The target is the type II toxin-antitoxin system PemK/MazF family toxin from Leuconostoc.

Target sequence: MTKFKQGDFVIINFDPSVGQEIRKRRPGLVVSSDKYNLVSNLIIVAPITSSVKNIPTRFNVVGYEKVYGQVSTLQPIPMDSVKREAKLIGHMNDYDLYQVLQLIGANFDLTL

Starting nanobody, numbered sequentially along the chain: QWQLVESGGGLVQAGGSLRLSCTASGFPSPIPLMGWYRQTAGNEREWVAFIWINGITVYADSVKGRFTISRDNAKNTVYLQMNSLKPEDTAVYYCAAYDRDPDDGYIAAPYWGQGTPVTVSS

Modelled complex:
Amino acid sequence: MTKFKQGDFVIINFDPSVGQEIRKRRPGLVVSSDKYNLVSNLIIVAPITSSVKNIPTRFNVVGYEKVYGQVSTLQPIPMDSVKREAKLIGHMNDYDLYQVLQLIGANFDLTL
Amino acid sequence: QWQLVESGGGLVQAGGSLRLSCTASGFPSPIPLMGWYRQTAGNEREWVAFIWINGITVYADSVKGRFTISRDNAKNTVYLQMNSLKPEDTAVYYCAAYDRDPDDGYIAAPYWGQGTPVTVSS
């Protein structure tokens, strides 16, 4: 049983999608915890796009062998890793991963 | 046949400046992402700075505020202005270009230049 780890780069099928959701088979970052990933086939994936923008919700993915672009921290999406044919293509270093997780966390108000 | 031609390396004293350039030719379209890696003996290459075709830049923490990357899209050339150089900046600097189809898979290896040595003496 192959389980993905937090910080894994995957190539995964984002279709079907609607509206502003990302499409096609594209790179993504597994942002869900290792414990989350063990519970089922679900993983939470932040998509990686080469349509780059200078906005604070984007994290630049540079210096990696198999993937480049920007992580979209606005769109972490739970996805069935088996049905969507996720394939491991690398791993984000801990320094970059921490920064991405902080950006994703900023989408939530923890002072409720 | 694609080609990445680097220039501007050399020997400089600490606190000094160098400007690297890298000209790309033989690529069928403008290159989405260009930049620089560096490598010291016995270590893996580490990224230094990158610039996207739309002018967005990204820097490694170790060079922020000292290095400035720019590009001239008409010449397919990227520049690295290296100021306030330190002995720890001593490395072989490699131009890198990422030229991938953005619509299908991001499994890409960069294209590499031959490298230009930079030595910063104390």

None of these binders has been made or assayed, so every structure and every effect on binding is a computed prediction.

## Mutant 1: N54L

N54L, a swap in CDR2, underperforms the starting design in silico. The binder's Asn54 makes a hydrogen bond to the backbone of Val52, in a target loop. Leucine is about the same size but has no polar group in its side chain, and the mutant cannot be placed reliably on the target. Loss of the bond is the likely cause, and Asn54 stays.

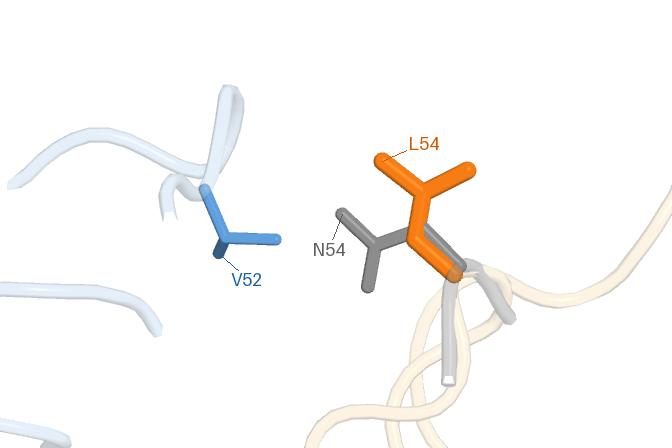
N54L beside target Val52, with the old side chain in gray, the new one in orange and the target in blue. The close-ups each come from a single predicted structure, whose polar contacts are dashed; the text follows the consensus of the predictions, so the two can differ.

## Mutant 2: Y106F

With Y106F in CDR3, the nanobody underperforms the start. Its Tyr106 lies against target Pro27, Thr49 and Ser50, and hydrogen bonds to both the backbone and the side chain of that serine. Phenylalanine keeps the ring but lacks the hydroxyl, and the modelled binding mode becomes uncertain. This suggests that the hydroxyl helps position the loop in the starting design.

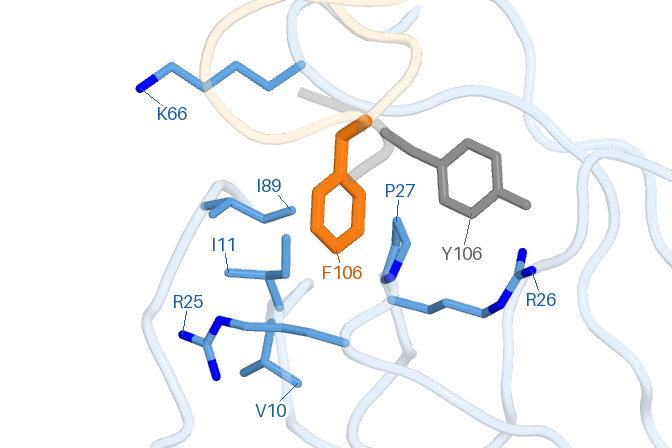
Y106F laid onto the earlier design's pose, near target residues including Ile11, Arg25 and Pro27.

## Mutant 3: W52F+P102V

W52F+P102V changes CDR2 and CDR3 together and outperforms the start by a wide margin. The binder's Trp52 contacts target Val52 and Gly69; the smaller Phe52 keeps both and also reaches target Val62. In CDR3, Pro102 only grazes target Arg26 and Ser50, whereas Val102 settles against target Pro27 and Tyr68.

Both swaps plausibly improve the fit between nonpolar surfaces, but neither is tried alone, so the credit cannot be divided. The pair is carried forward in the best design so far.

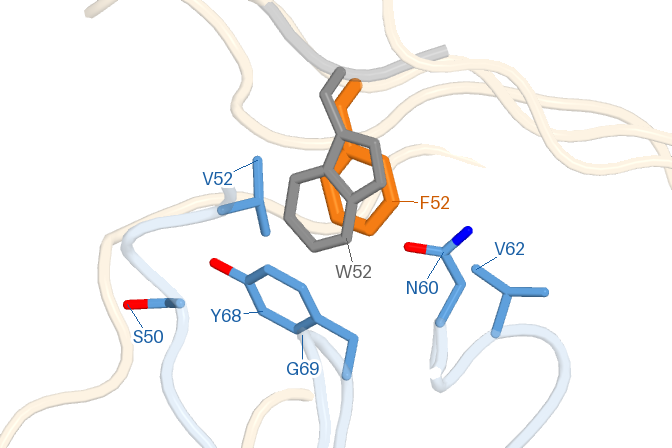
W52F among target residues including Val52, Val62 and Gly69.

## Mutant 4: Y98L

The CDR3 swap Y98L greatly underperforms the best design so far. The binder's Tyr98 does two jobs, hydrogen bonding to the backbone of target Tyr64 and resting against target Tyr68. Leucine offers neither a hydroxyl nor a flat ring, and no dependable complex emerges. Hydrophobic character alone appears insufficient here.

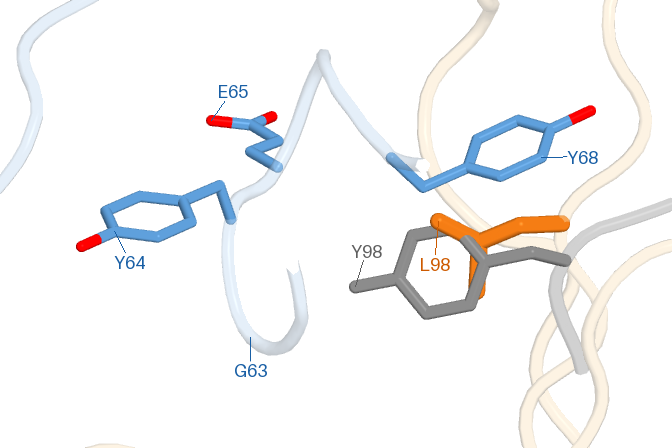
Y98L with target Gly63, Tyr64, Glu65 and Tyr68.

## Mutant 5: F50I+V102D

Combining swaps in CDR2 and CDR3, F50I+V102D underperforms heavily. Beforehand, the binder's Phe50 covers target Val62, and its Val102 meets target Pro27 and Tyr68. Afterward, the nanobody's placement is uncertain. Isoleucine removes an aromatic face, while aspartate brings a charge to a largely nonpolar patch, where shedding water is costly. Either change, or both, could be responsible.

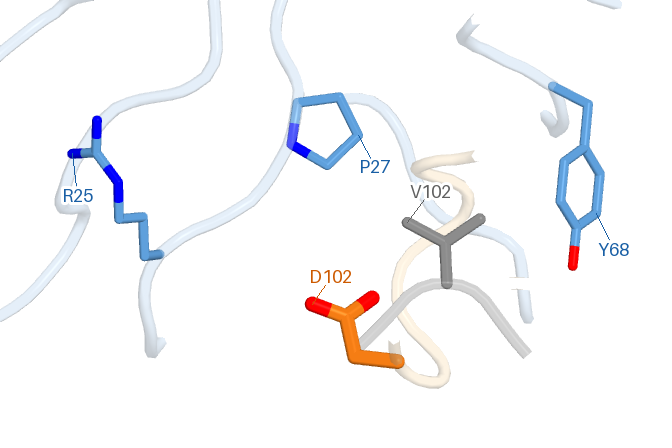
V102D near target Arg25, Pro27 and Tyr68.

## Mutant 6: V58A

V58A trims a CDR2 side chain and outperforms the best design so far in silico. Valine and alanine both contact target Asn60 and Val62, so the contacts do not explain the gain. A lone methyl group may simply sit more comfortably than a branched side chain. Ala58 is carried forward with Phe52 and Val102.

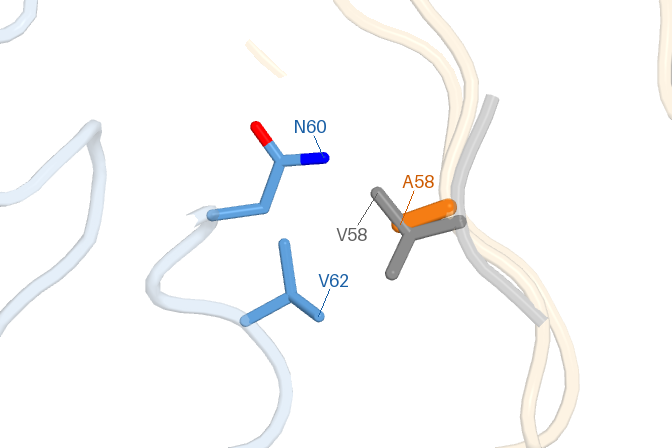
V58A next to target Asn60 and Val62.

## Mutant 7: Y98R

Y98R, in CDR3, strongly underperforms the updated design. Locally, arginine looks like a fair substitute: it retains tyrosine's hydrogen bond to the backbone of target Tyr64 and its contact with target Tyr68, and adds a bond to the backbone of target Glu65. The binder's Ile107 also picks up target Val67.

However, framework Tyr37 loses both its hydrogen bond and its close contact with target Gly63. A flexible, charged side chain may support the surrounding interface less well than a ring, and an extra hydrogen bond need not repay that cost.

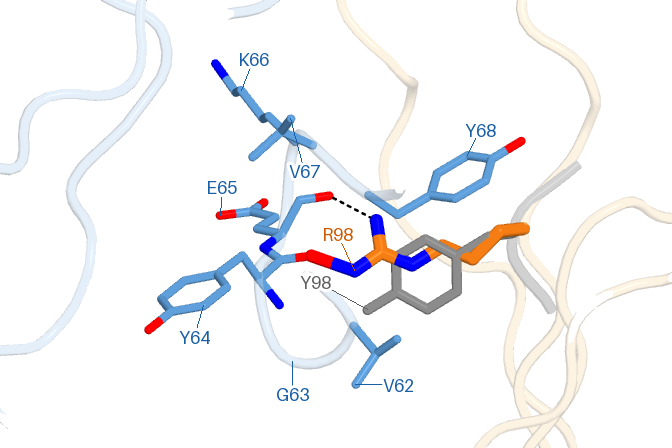
Y98R along the target loop from Val62 to Tyr68.

## Mutant 8: N54D+D101G

The double mutant N54D+D101G underperforms by a large margin. In CDR2, aspartate lacks the amide hydrogens that Asn54 can donate to the backbone of target Val52. In CDR3, Asp101 only brushes target Ser50 and Tyr68, but glycine could loosen the loop. The mutant has no trustworthy modelled arrangement, and the two effects cannot be separated.

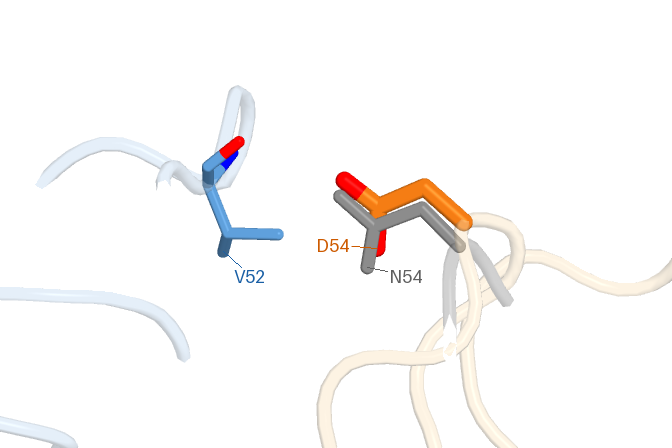
N54D shown with target Val52.

## Mutant 9: P110V

With P110V, late in CDR3, the nanobody outperforms the best design so far. Pro110 rests against target Glu65, while Val110 hardly reaches it. The gains appear elsewhere: the binder's Tyr98, Ile107 and Ala108 now nestle against target Tyr64, Ile11 and Lys66, respectively, although Ile107 gives up its own contact with Lys66.

Proline restricts the backbone, so replacing it may let the loop seat itself better. Val110 is carried forward.

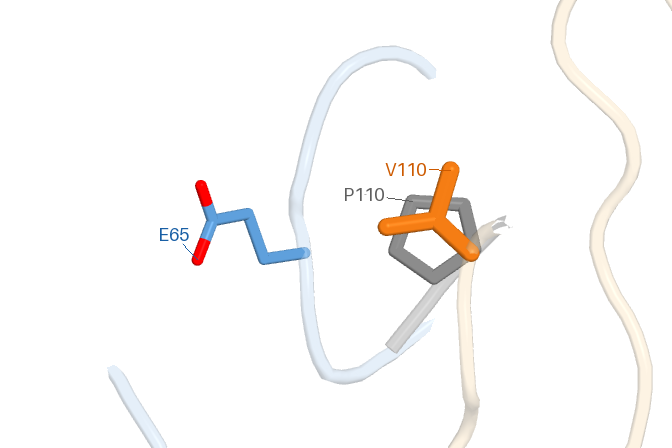
P110V beside target Glu65.

## Mutant 10: F50V

F50V in CDR2 falls far short, underperforming the design that now carries Val110. Valine still touches target Val62, as phenylalanine does, but the neighbors rearrange. The binder's Pro32 loses target Tyr68, its Leu33 loses target Val62, and its Tyr37 no longer hydrogen bonds to target Gly63.

New contacts from binder Phe52 and Arg100 to target Tyr68, and from binder Asp104 to target Arg26, do not compensate. The ring at position 50 probably helps hold nearby residues in place against the target.

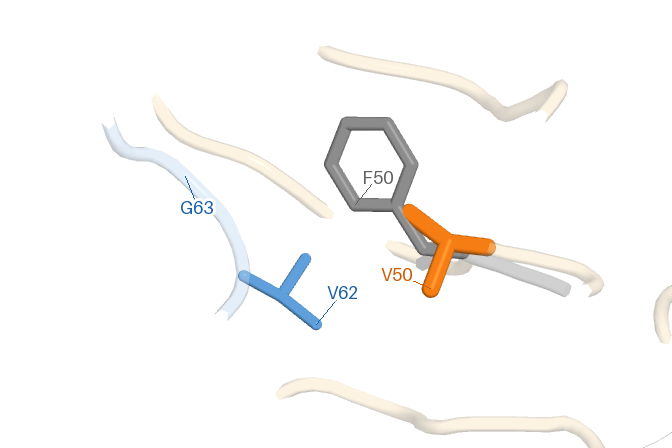
F50V with target Val62 and Gly63.

## Mutant 11: N54M

In silico, the CDR2 swap N54M underperforms severely. Methionine cannot reproduce asparagine's hydrogen bond to the backbone of target Val52 and only skims that residue. A directional polar contact seems to be traded for a long, flexible side chain with little to hold on to.

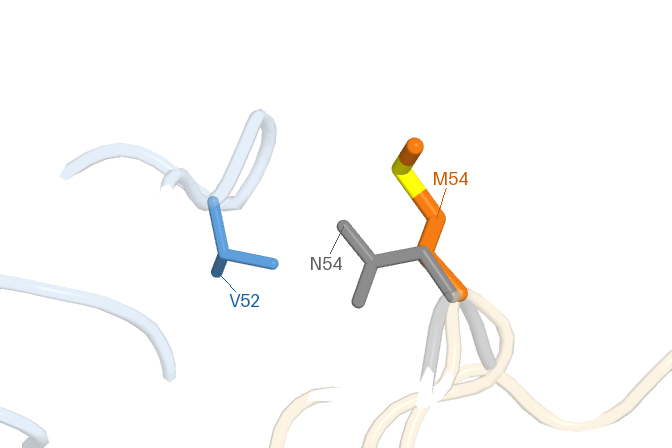
N54M near target Val52.

## Mutant 12: F52T

The mutant carrying F52T in CDR2 greatly underperforms the best design so far. The binder's Phe52 spans target Val52, Val62 and Gly69; with threonine, the complex cannot be modelled with confidence. Tryptophan and phenylalanine both reach this patch, and a short, polar side chain is probably unable to fill it.

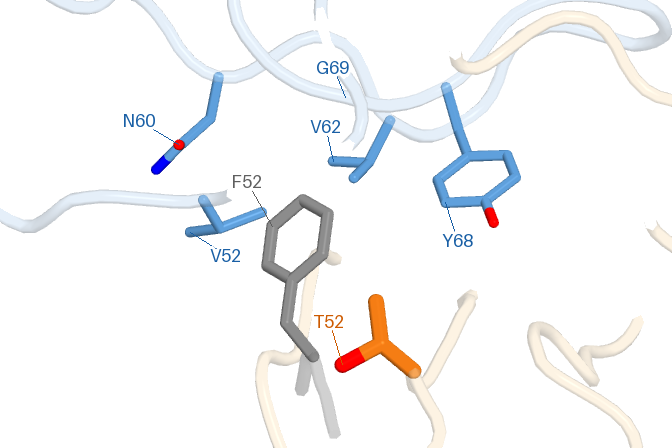
F52T amid target Val52, Asn60, Val62, Tyr68 and Gly69.

## Mutant 13: F50L

F50L, another CDR2 swap, underperforms in silico. Leucine preserves the contact with target Val62, but the binder's Tyr37 disengages from target Gly63, and its Tyr98 no longer lies against target Tyr64. The penalty is milder than with valine, consistent with the larger leucine replacing more of the ring's volume. Phe50 stays.

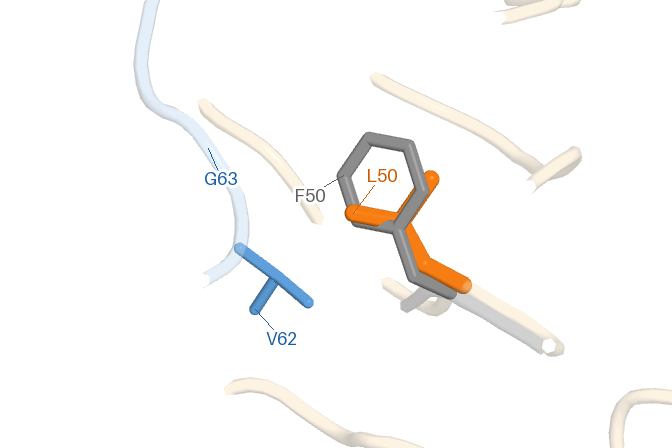
F50L next to target Val62 and Gly63.

## Mutant 14: R100Y

R100Y in CDR3 underperforms by a wide margin. In the best design so far, Arg100 makes only glancing contact with target Ser50 and Tyr68. Tyrosine presses against both and hydrogen bonds to the serine. Meanwhile, the binder's Ile107 leaves target Ile11 and Ile89 for Lys66, and its Tyr98 loses close contact with target Tyr64. The local gain apparently costs more valuable hydrophobic contacts elsewhere along CDR3.

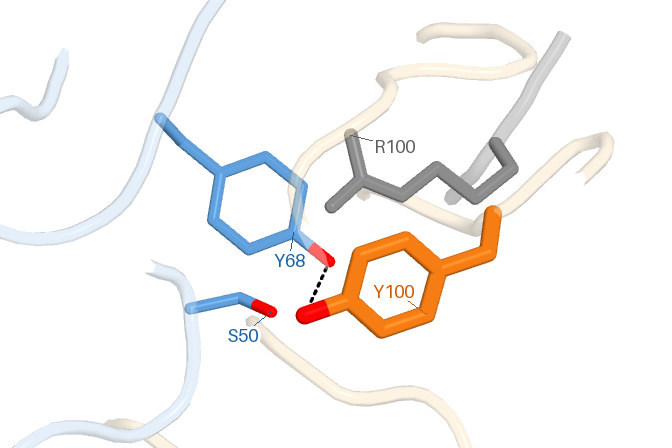
R100Y with target Ser50 and Tyr68.

## Mutant 15: R100I

At the same position, R100I also underperforms heavily. Isoleucine sits closer against target Tyr68 than arginine does, but the nanobody shifts on the target. Binder Phe50, Phe52 and Asp104 gain contacts with target Gly63, Tyr68 and Arg26, respectively, while binder Leu33 loses target Val62 and binder Tyr37 loses target Gly63. Both replacements of Arg100 suggest that tighter contact here disturbs the fit elsewhere.

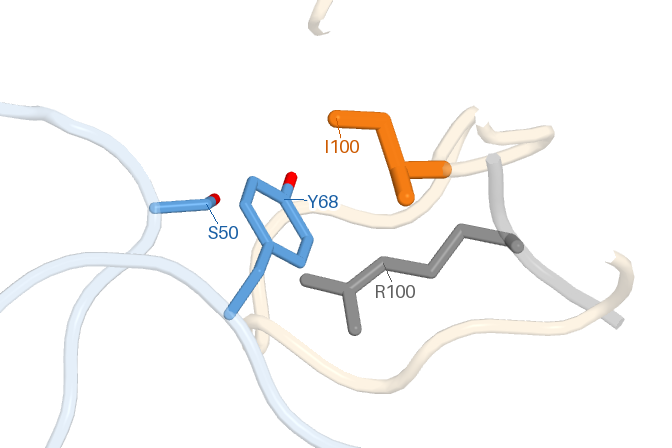
R100I beside target Ser50 and Tyr68.

## Mutant 16: N54I

With N54I in CDR2, the binder underperforms the best design so far. Isoleucine makes a nonpolar contact with target Val52 in place of asparagine's hydrogen bond to its backbone. Leucine, methionine and isoleucine all lack the amide and all fare worse, which points to that bond as the useful feature.

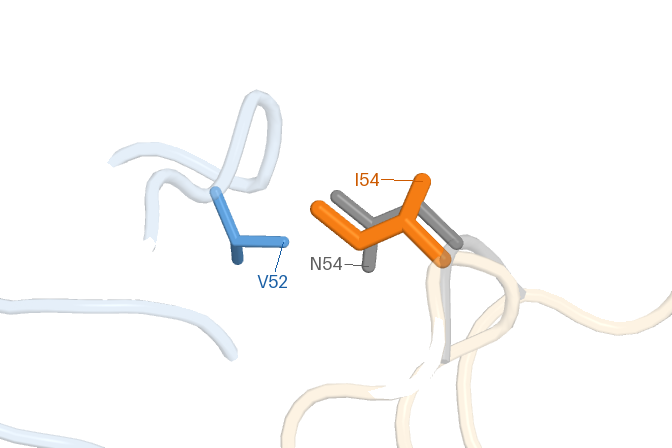
N54I next to target Val52.

## Mutant 17: D104Q

The CDR3 swap D104Q performs about level with the best design so far. Asp104 has only a marginal contact with target Lys87, and Gln104 has no consistent partner; elsewhere, binder Ile107 gains target Lys66. The negative charge seems to contribute little despite the nearby lysine. The swap is not carried forward.

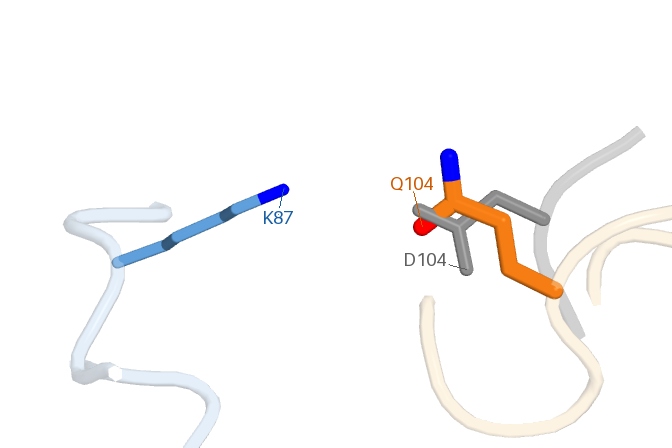
D104Q shown with target Lys87.

## Mutant 18: V110T

V110T, in CDR3, underperforms strongly in silico. Threonine resembles valine in shape, with a hydroxyl replacing a methyl group, and both scarcely meet target Glu65. Yet the binder's Tyr37 loses its hold on target Gly63, and its Tyr98 loses the hydrogen bond to target Tyr64. Binder Asp103 now contacts target Ile11, and binder Asp104 forms a salt bridge with target Arg26.

The local contact does not explain so large an effect. The hydroxyl may favor a different arrangement of CDR3.

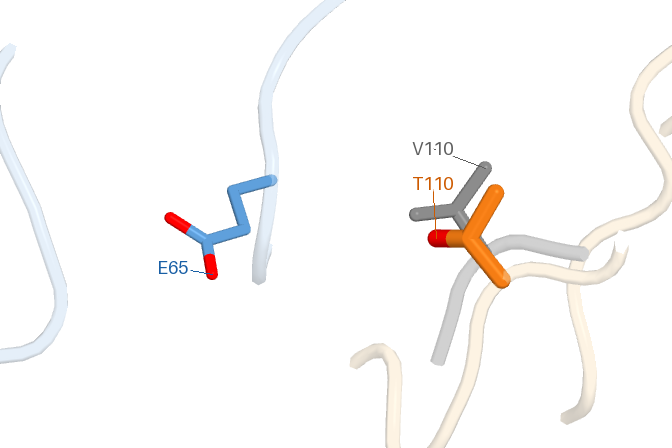
V110T near target Glu65.

## Mutant 19: P32D

P32D in CDR1 roughly ties with the best design so far. Proline leans on target Tyr68, and aspartate keeps that contact while adding a hydrogen bond to it. The cost of partly removing a carboxylate from water may cancel the benefit. Pro32 is retained.

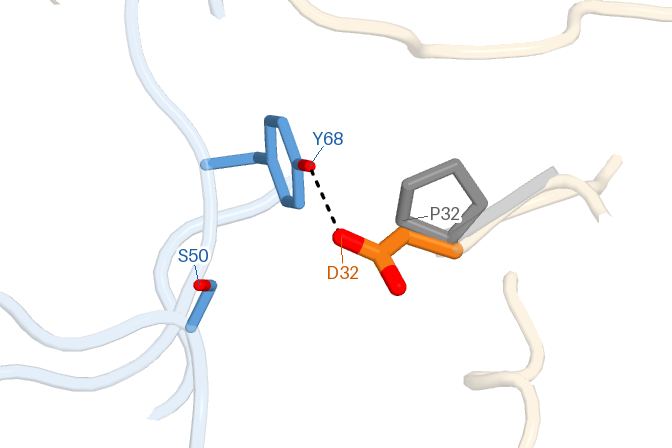
P32D with target Ser50 and Tyr68.

## The best design and what the target favors

The best design overall is mutant 9, which carries W52F+V58A+P102V+P110V. It far outperforms the start in silico, and its interface is predicted with confidence.

Final sequence: QWQLVESGGGLVQAGGSLRLSCTASGFPSPIPLMGWYRQTAGNEREWVAFIFINGITAYADSVKGRFTISRDNAKNTVYLQMNSLKPEDTAVYYCAAYDRDVDDGYIAAVYWGQGTPVTVSS

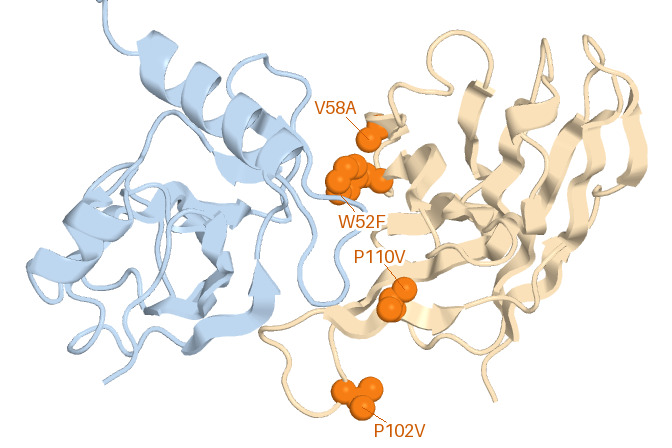
The whole final complex, with the target in pale blue, the binder in pale orange and the side chains that differ from the start as orange spheres.

The predictions favor a binder that covers target Val52 and the loop from Val62 to Gly69 with well-fitted nonpolar side chains. On the binder, this means phenylalanine at positions 50 and 52, supported by Pro32, Leu33, Trp47 and Ile56, with a small alanine at 58. Phe52 is favored together with Val102, though the latter is not among the final design's main contacts. Binder Ile107 extends the hydrophobic surface to target Ile11 and Ile89.

They also favor hydrogen bonds to the target's backbone, from binder Asn54 to Val52, Tyr37 to Gly63, Tyr98 to Tyr64 and the Ala108 backbone to Lys66. Binder Asp61 adds a bond to target Tyr95. Position 54 is best served by asparagine and position 98 by tyrosine. Tyrosine is also preferred over phenylalanine at 106 in the starting design, although in the final complex its partners are target Ile11 and Arg25.

The swaps to avoid, by these predictions, are those that remove the rings at binder positions 50, 52 and 98, make position 54 hydrophobic, put tyrosine or isoleucine at 100, or replace Val110 with threonine. Positions 32 and 104 tolerate the swaps tried. Throughout, preserving the existing backbone bonds and hydrophobic fit is favored over adding a new contact at their expense.